Student: A tryptophan sits in a loop of this site, just after two acidic residues. The target is an integron gene cassette protein from Xanthomonadales, and its partner is a 73-residue minibinder.

Target: MGEYWFTSTLFEIEPGEDEEINPRRYGRQLAVWLKAKLEERGYRIEPAIAEDWGRCLICSREPFMLWVGCGNVVDYDAAQPGDAPPAKENVVWHCFSTAEIPLLKRLFKRPDTSFALSKLDEDLRTILSQEPKISLVAQP

Starting binder: NLPGETPEQRSKRRYDGYRAQYDRLVAKAIRAAKDAHARGDEAELDRPIDAYDAEPGEIAAKMRRHREPSDFR

Computed backbone of the complex, before any changes:
């Protein structure tokens, strides 16, 4: 539902962190920071889950799964194997909020996700907008 | 891993495989739910989704592992 792209000096690229995920996939510090910010707003966030594309922050599993994904945009055309990590200022970060309903519940119970997802999206927008060191950018 | 496969190609192949498996399990669950509905077995429809979604839920987690951010558009 909500998607955001941004640059920032807050998030260092740690040695070897893309070995947890895939080459040129960063975002360990972004996930830690975002988890903390969401927790300040009342969410109970499970430990971040490393995925092939970035990190997943589960906000709730009931009555449906509510989660935030985060990571960086990868420029596959420009990247070379063995290249040094980009300067942190040049990384385009990405995060998004979503709600996931188990299929049978979606077909037969049809829970309304709109309020919870709208609140999470508003919280995410506020977190990103209130940080002076984050600059929102257009989708690359 | 397949020879010459990039990480991106590997993620897509794995996602597509799990998606196909997910779709088959979901179709089975839908048929069971429709059969219960046709019998008037409303208690079966009201049971916790976990009993019906456990196996598809495991596959959905594997799909999420290989899902790229652009897949949300």
């Amino acid at each position: 539902m909500g998607e955001y792209w941004f640059t920032s000096t807050l998030f260092e690229i740690e040695p070897g962190e893309d070995e947890e995920i895939n080459p040129r996939r960063y975002g360990r510090q972004l996930a830690v920071w975002l988890k903390a910010k969401l927790e300040e707003r009342g969410y109970r966030i499970e430990p971040a889950i490393a995925e092939d594309w970035g990190r997943c922050l589960i906000c709730s599993r009931e009555p449906f799964m509510l989660w935030v994904g985060c990571g960086n945009v990868v420029d596959y055309d420009a990247a070379q194997p063995g290249d040094a990590p980009p300067a942190k200022e040049n990384v385009v970060w990405h995060c998004f909020s979503t709600a996931e309903i188990p299929l049978l519940k979606r077909l037969f119970k049809r829970p309304d996700t709109s309020f919870a997802l709208s609140k999470l999206d508003e919280d995410l927008r506020t977190i990103l907008s209130q940080e002076p060191k984050i600059s929102l950018v257009a989708q690359p | 891993n397949l020879p010459g496969e990039t990480p991106e190609q590997r993620s897509k192949r794995r996602y597509d495989g799990y998606r196909a498996q997910y779709d088959r399990l979901v179709a089975k669950a839908i048929r069971a739910a429709k059969d219960a509905h046709a019998r008037g077995d409303e208690a079966e429809l009201d049971r916790p989704i976990d009993a019906y979604d456990a196996e598809p839920g495991e596959i959905a987690a594997k799909m999420r592992r290989h899902r790229e951010p652009s897949d949300f558009r």

What kind of evidence is there for comparing mutants of the binder?

Tutor: Every structure and every effect on binding here is computed, with nothing measured. Each mutant is made from the running best and compared with it.

Student: What does Arg64Val do in the binder's second helix?

Tutor: It is computed to be unfavorable. Neither the start nor this mutant has a reliable placement on the target, so contacts cannot say why.

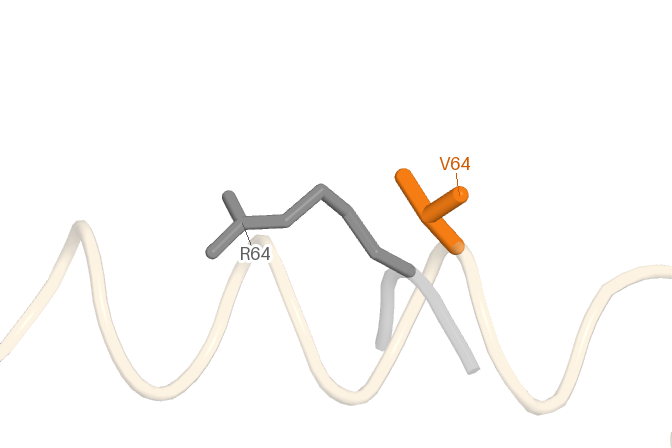
Arg64Val, with the old side chain gray and the new one orange; target residues, blue in close-ups, are too distant to appear here. The close-ups each come from a single predicted structure, whose polar contacts are dashed; the discussion ignores those that don't recur across predictions.

Student: And Ser11Lys with Asp46Thr, one in each helix?

Tutor: The pair is inferior by the score. Both make the binder more positive, but the docking remains too uncertain to explain the result.

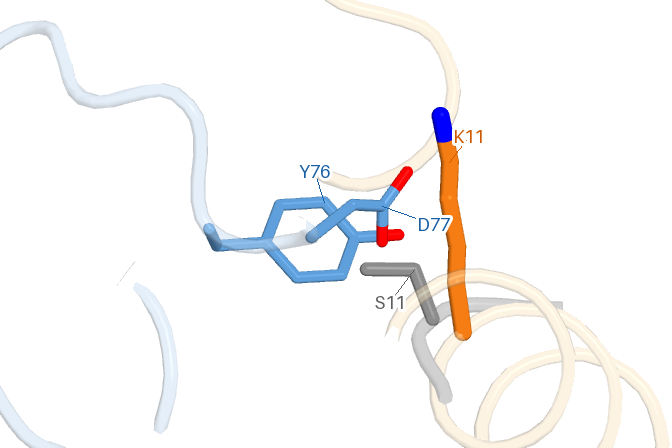
Ser11Lys, with target Tyr76 and Asp77.

Student: How about Pro7Tyr, early in the first helix?

Tutor: That is expected to reduce affinity. Again there is no trustworthy model of the complex to interpret.

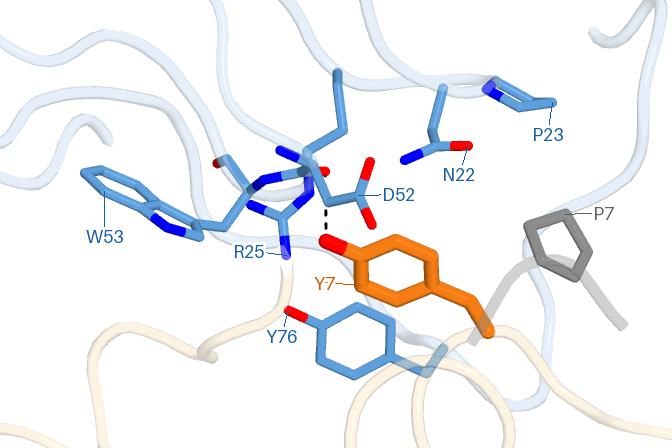
Pro7Tyr, with target residues including Asn22, Pro23 and Tyr76.

Student: What happens with Arg64Gln?

Tutor: It is inferior by the score, and the start remains the running best. Glutamine and valine both remove a long, positive side chain, which may matter, although no dependable contacts show it.

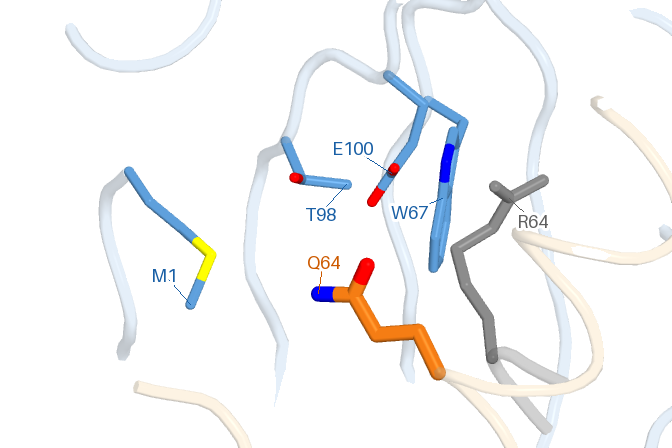
Arg64Gln, with target Met1, Trp67, Thr98 and Glu100.

Student: What about Ala33Ile, in the first helix?

Tutor: It is computed to be favorable and becomes the running best. The binder now has a well-defined placement, with Ile33 resting against target Phe108. A larger hydrophobic side chain plausibly covers that aromatic ring better than alanine's methyl group can.

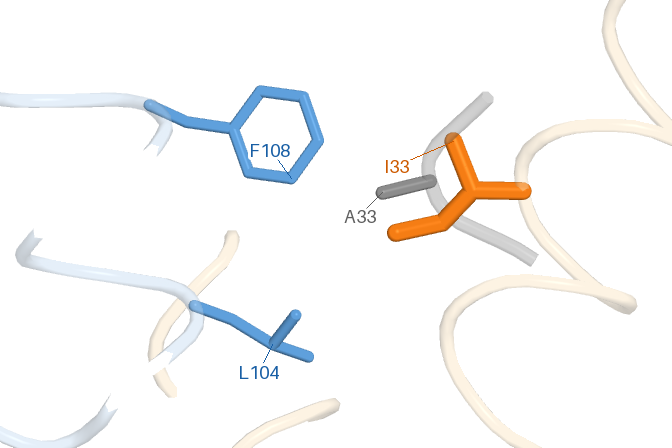
Ala33Ile, with target Leu104 and Phe108.

Student: How does Tyr22Glu with Arg73Met fare?

Tutor: This mutant is expected to reduce affinity, and its placement becomes uncertain. In the running best, Tyr22 in the first helix grazes target Leu103, while the terminal Arg73 lies against target Met1 and forms a salt bridge with target Glu3. A charge beside leucine or the loss of arginine's contacts could be responsible, but the effects cannot be separated.

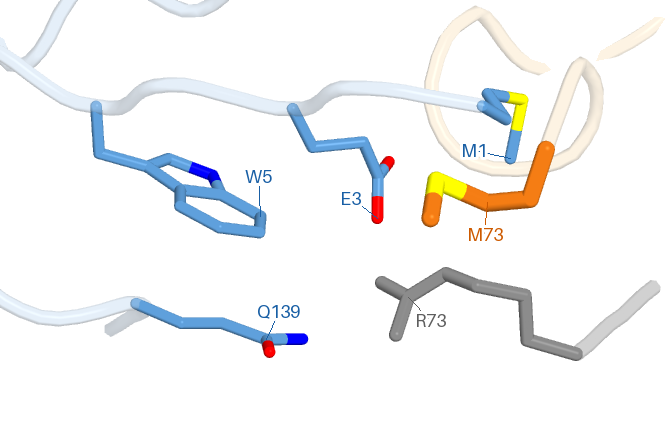
Arg73Met, with target Met1, Glu3, Trp5 and Gln139.

Student: And Ile49Arg, in the second helix?

Tutor: It is computed to be strongly unfavorable. The binder's Ile49 nestles against target Leu104, Lys105 and Phe108, whereas the mutant has no convincing docking. Arginine probably suits this spot poorly because it brings a positive charge among hydrophobic side chains and next to a lysine.

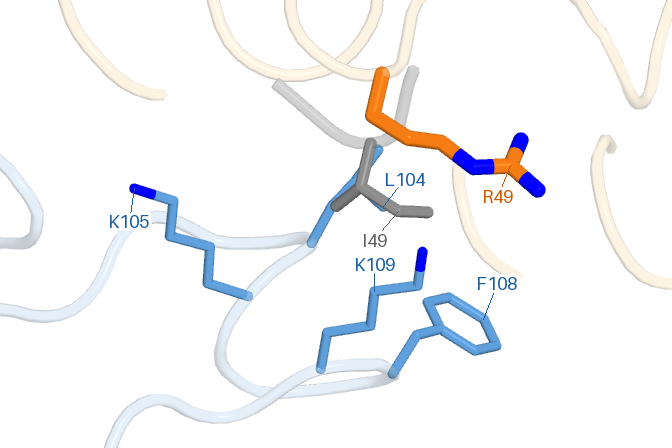
Ile49Arg, with target Leu104, Lys105, Phe108 and Lys109.

Student: What comes of Val26Gly with Arg65Lys?

Tutor: The mutant is superior by the score, so both substitutions carry forward. In the second helix, Lys65 keeps arginine's contact with target Glu51 and its backbone hydrogen bond to target Asp52, and adds a salt bridge to that aspartate. In the first, Gly26 only brushes target Leu103, which valine presses against.

Elsewhere, binder Ala29 replaces binder Ile30 against target Leu104, and binder Asp53 gains a hydrogen bond to the backbone of target Leu103. The benefit could come from the salt bridge, from the helices settling differently, or from both.

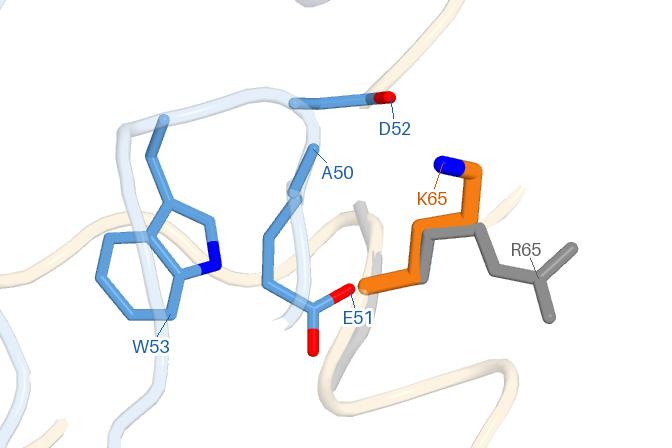
Arg65Lys, with target Ala50, Glu51, Asp52 and Trp53.

Student: What about Tyr22Thr with Pro69Val?

Tutor: That is far inferior by the score, and the binder sits differently. Tyr22 lies on target Leu103, but threonine finds no lasting partner. Pro69, in the binder's tail loop, fits against target Trp53, His94 and Phe96, while valine merely skims target Ile49 and Glu51. Proline rings often stack well on aromatic ones and also stiffen loops, so that loss is a plausible cause, though either substitution may contribute.

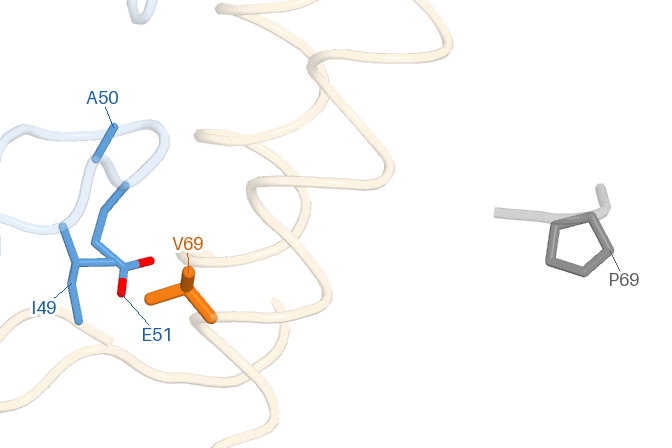
Pro69Val, with target Ile49, Ala50 and Glu51.

Student: Suppose Arg64Gln comes together with Arg67Lys?

Tutor: Affinity is expected to be greatly reduced, and no reliable complex emerges. In the running best, both arginines hydrogen-bond through their backbones to target Trp53. Arg64 also lies along target Met65 and Trp67 and pairs with target Glu100. Glutamine cannot form that salt bridge, and its earlier result casts suspicion on position 64 without clearing Lys67.

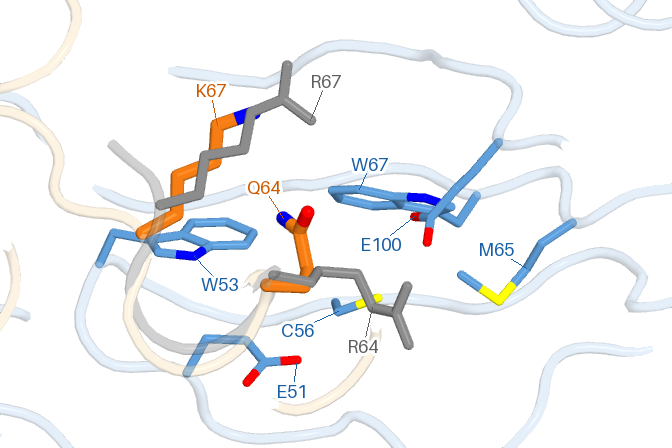
Arg64Gln and Arg67Lys, with target residues including Trp53, Met65, Trp67 and Glu100.

Student: And Ile33Gln with Pro69Leu?

Tutor: This pair is computed to be highly unfavorable, with the docking left unresolved. It puts a polar group where Ile33 lightly touches target Leu104 and Phe108, and takes proline away from the target's aromatic cluster. Both mutants lacking Pro69 fare badly, but each carries another substitution too.

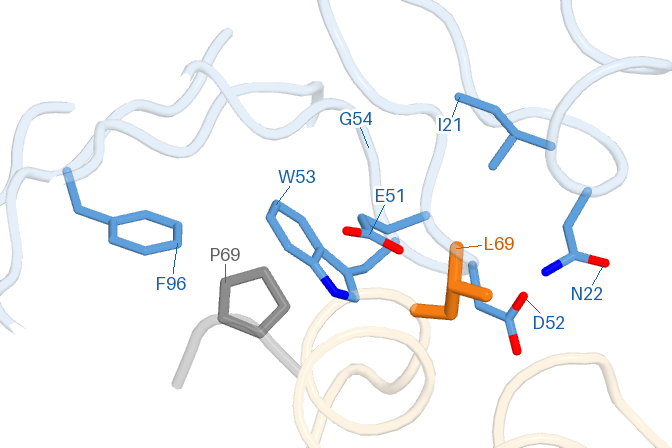
Pro69Leu, with target residues including Asp52, Trp53 and Phe96.

Student: What does Arg73His do alone?

Tutor: The score is essentially unchanged, and the running best keeps arginine. Histidine trades the salt bridge with target Glu3 for a hydrogen bond and touches target Met1, while binder Phe72 loses contact with target Trp67 and Phe96. A full positive charge therefore seems dispensable at this end of the binder.

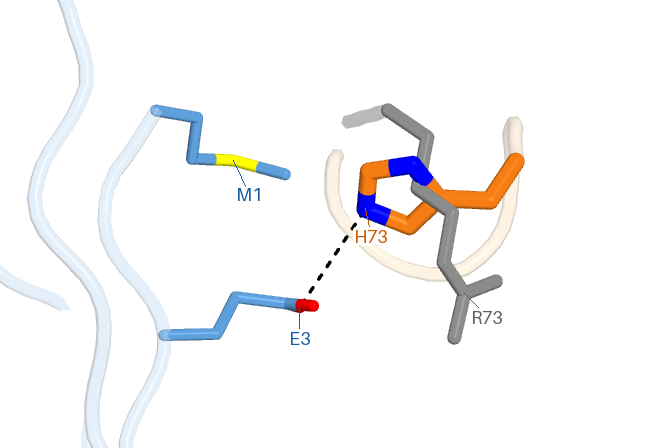
Arg73His, with target Met1 and Glu3.

Student: How about Asp50Leu, in the second helix?

Tutor: It is expected to reduce affinity sharply. Asp50 only just reaches target Lys105, and leucine has no consistent partner. Other contacts disappear as well: binder Ile49 with target Phe108, binder Asp53 with the backbone of target Lys105, and binder His66 with target Asp52. An acid near the lysine may help align the helix, something its slight direct contact would not suggest.

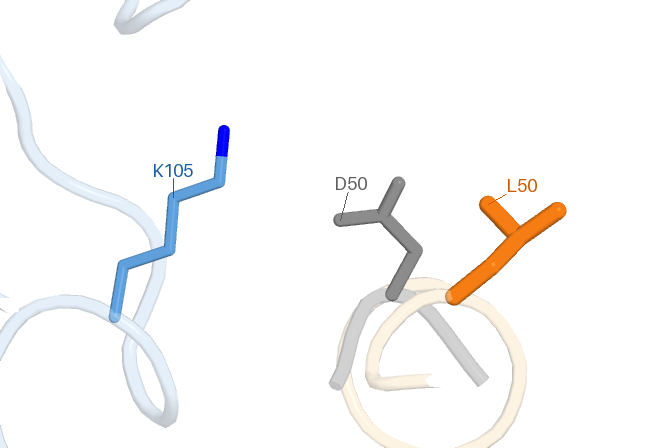
Asp50Leu, with target Lys105.

Student: And Arg67Ala, in the tail loop?

Tutor: It is expected to enhance affinity and joins the running best. The backbone hydrogen bond to target Trp53 gives way to a glancing contact, while binder Ser11 gains contact with target Asp52 and binder Arg73 with target Met1. Arginine's side chain has no evident partner here, so trimming it may let other residues settle. The local contacts alone do not explain the gain.

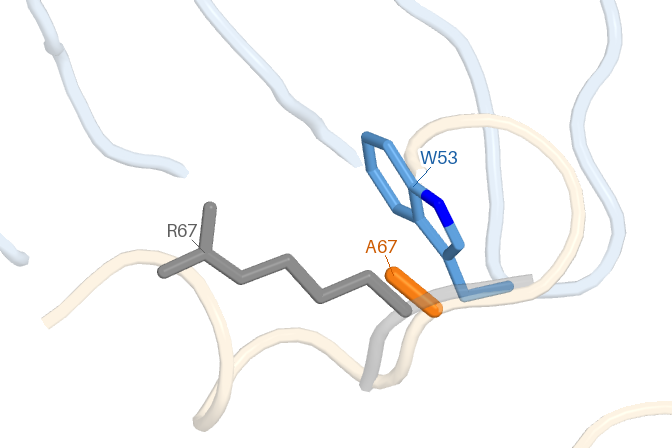
Arg67Ala, with target Trp53.

Student: What is the effect of Lys34Glu with Pro56Leu?

Tutor: Together they are computed to be favorable, and both are kept. In the first helix, Glu34 reaches target Phe108, where lysine has no steady contact. Leu56 lies against target Leu103 as proline does, but leucine generally suits a helix better.

Binder Asp46 and Asp53 gain salt bridges to target Lys109 and Lys105, respectively, and binder Ile33 closes on target Leu104, although binder Ile49 leaves target Phe108 and Lys109. A steadier second helix and a more negative surface facing these lysines are both reasonable explanations.

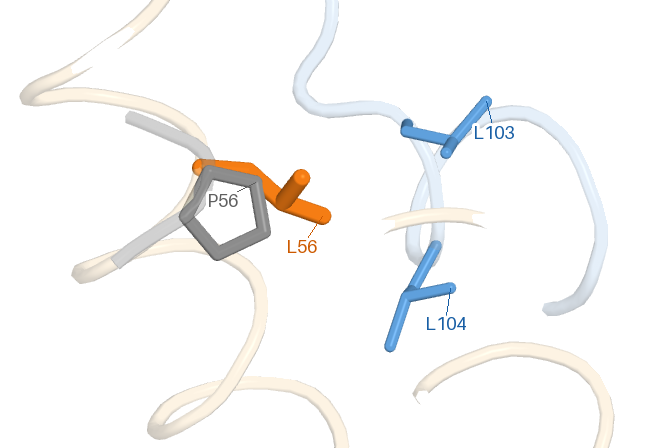
Pro56Leu, with target Leu103 and Leu104.

Student: What if Pro7Tyr is combined with Lys65Phe?

Tutor: The combination is computed to be about neutral and is not adopted. Tyr7 touches target Asn22 and Pro23, just as proline does. Phe65 gives up the salt bridge but lies against target Glu51 and Asp52 and retains the backbone hydrogen bond, while binder Ser11 and His66 stop packing against that aspartate. The backbone at position 65 may matter more than the charge, unless the two substitutions offset each other.

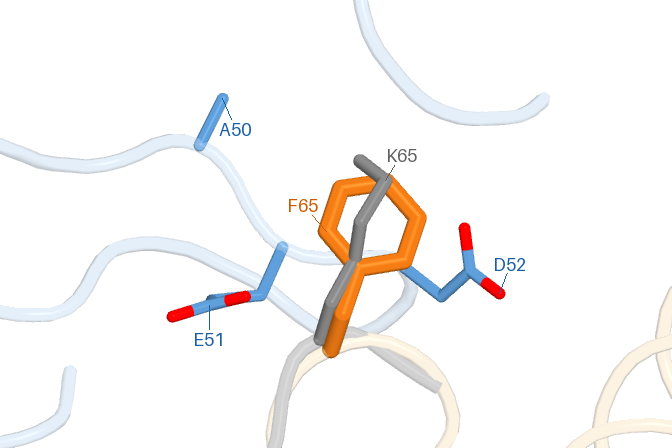
Lys65Phe, with target Ala50, Glu51 and Asp52.

Student: And Ser11Asn with Asp53Trp?

Tutor: By the score, this is greatly inferior. The binder's Asp53 hydrogen-bonds to the backbone of target Leu103, Leu104 and Lys105 and pairs with that lysine's charge. This looks like helix capping, in which a carboxylate accepts bonds from the free amide groups at the start of a helix. Tryptophan cannot do that, and simply leans on target Pro102 and Lys105.

Asn11 still touches target Asp52 but lacks serine's hydrogen bond. New contacts elsewhere, including a salt bridge from binder Glu68 to target Arg25, evidently do not compensate. The lost cap is the likelier cause, though it is not isolated.

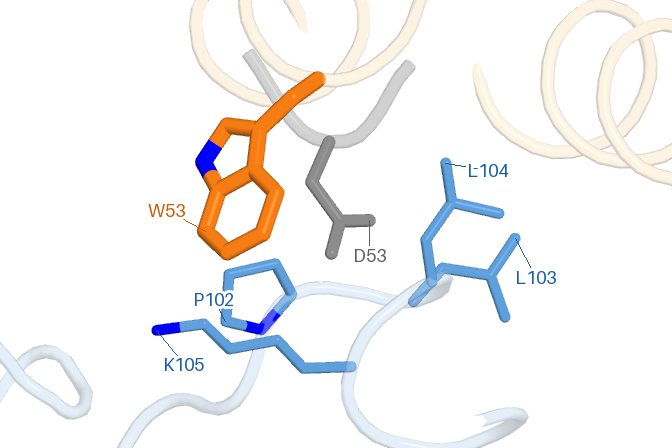
Asp53Trp, with target Pro102, Leu103, Leu104 and Lys105.

Student: How does Tyr22Leu with Lys65Arg compare?

Tutor: It is expected to reduce affinity a great deal, and the binder's position becomes doubtful. It replaces the ring lying on target Leu103 and the lysine paired with target Asp52. Since an earlier running best docks well with Arg65, the loss of Tyr22 is suspect, but that is only an inference.

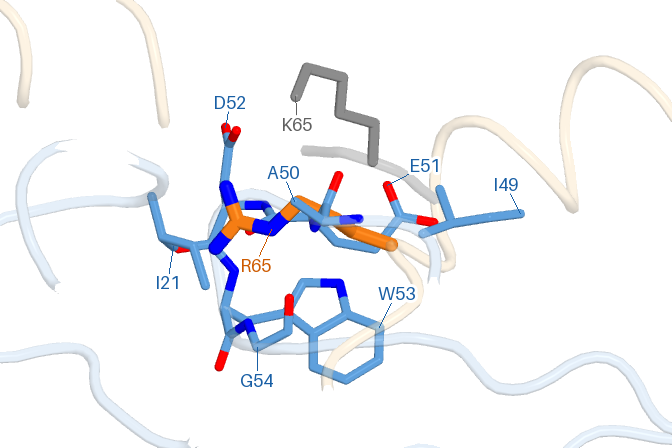
Lys65Arg, with target residues including Glu51, Asp52 and Trp53.

Student: What about Arg64His with His66Tyr?

Tutor: Predicted affinity hardly moves, so the running best stands. His64 keeps the backbone bond to target Trp53 and the contact with target Trp67, loses target Met65, and hydrogen-bonds to target Glu100 in place of the salt bridge. Tyr66 touches target Asp52 without histidine's hydrogen bond, and several contacts shift elsewhere. Histidine's flat polar ring may imitate arginine at position 64 better than valine or glutamine can, although Tyr66 could be masking a cost.

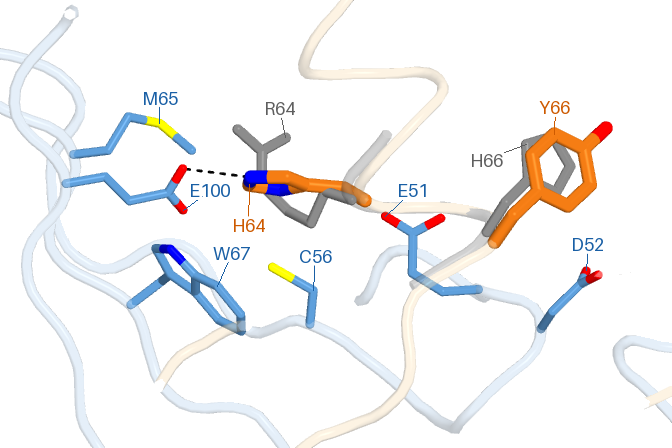
Arg64His and His66Tyr, with target residues including Asp52, Met65, Trp67 and Glu100.

Student: Which design is best overall?

Tutor: The one carrying Val26Gly, Ala33Ile, Lys34Glu, Pro56Leu, Arg65Lys and Arg67Ala. It is far superior to the start by the score, and its interface is modelled with confidence.

Final binder: NLPGETPEQRSKRRYDGYRAQYDRLGAKAIRAIEDAHARGDEAELDRPIDAYDAELGEIAAKMRKHAEPSDFR

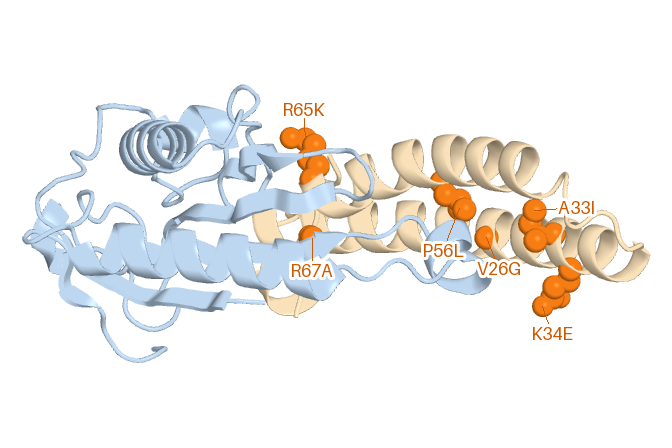
The whole final complex, with the target pale blue, the binder pale orange and the side chains that differ from the start as orange spheres.

Student: So what does this target want from a binder?

Tutor: The predictions favor hydrophobic cover for target Leu103, Leu104, Leu107 and Phe108, supplied by binder Tyr22, Ala29, Ile30, Ile33, Ile49, Tyr52 and Leu56. Beside that patch they favor acids, with binder Asp53 capping the target helix and binder Asp46 and Asp50 meeting its lysines.

Around target Trp53, they favor binder Pro69 and Phe72 against the aromatic side chains, and arginine, or perhaps histidine, at binder position 64 to reach target Trp67 and Glu100. Binder position 65 supplies a backbone hydrogen bond to target Asp52 with several different side chains, position 67 does better with alanine than arginine, and position 73 accepts arginine or histidine.

In the binder, the predictions argue most directly against arginine at 49, leucine at 50, and valine or glutamine at 64. They also discourage replacing Tyr22, Asp53 or Pro69, although that evidence comes only from paired substitutions.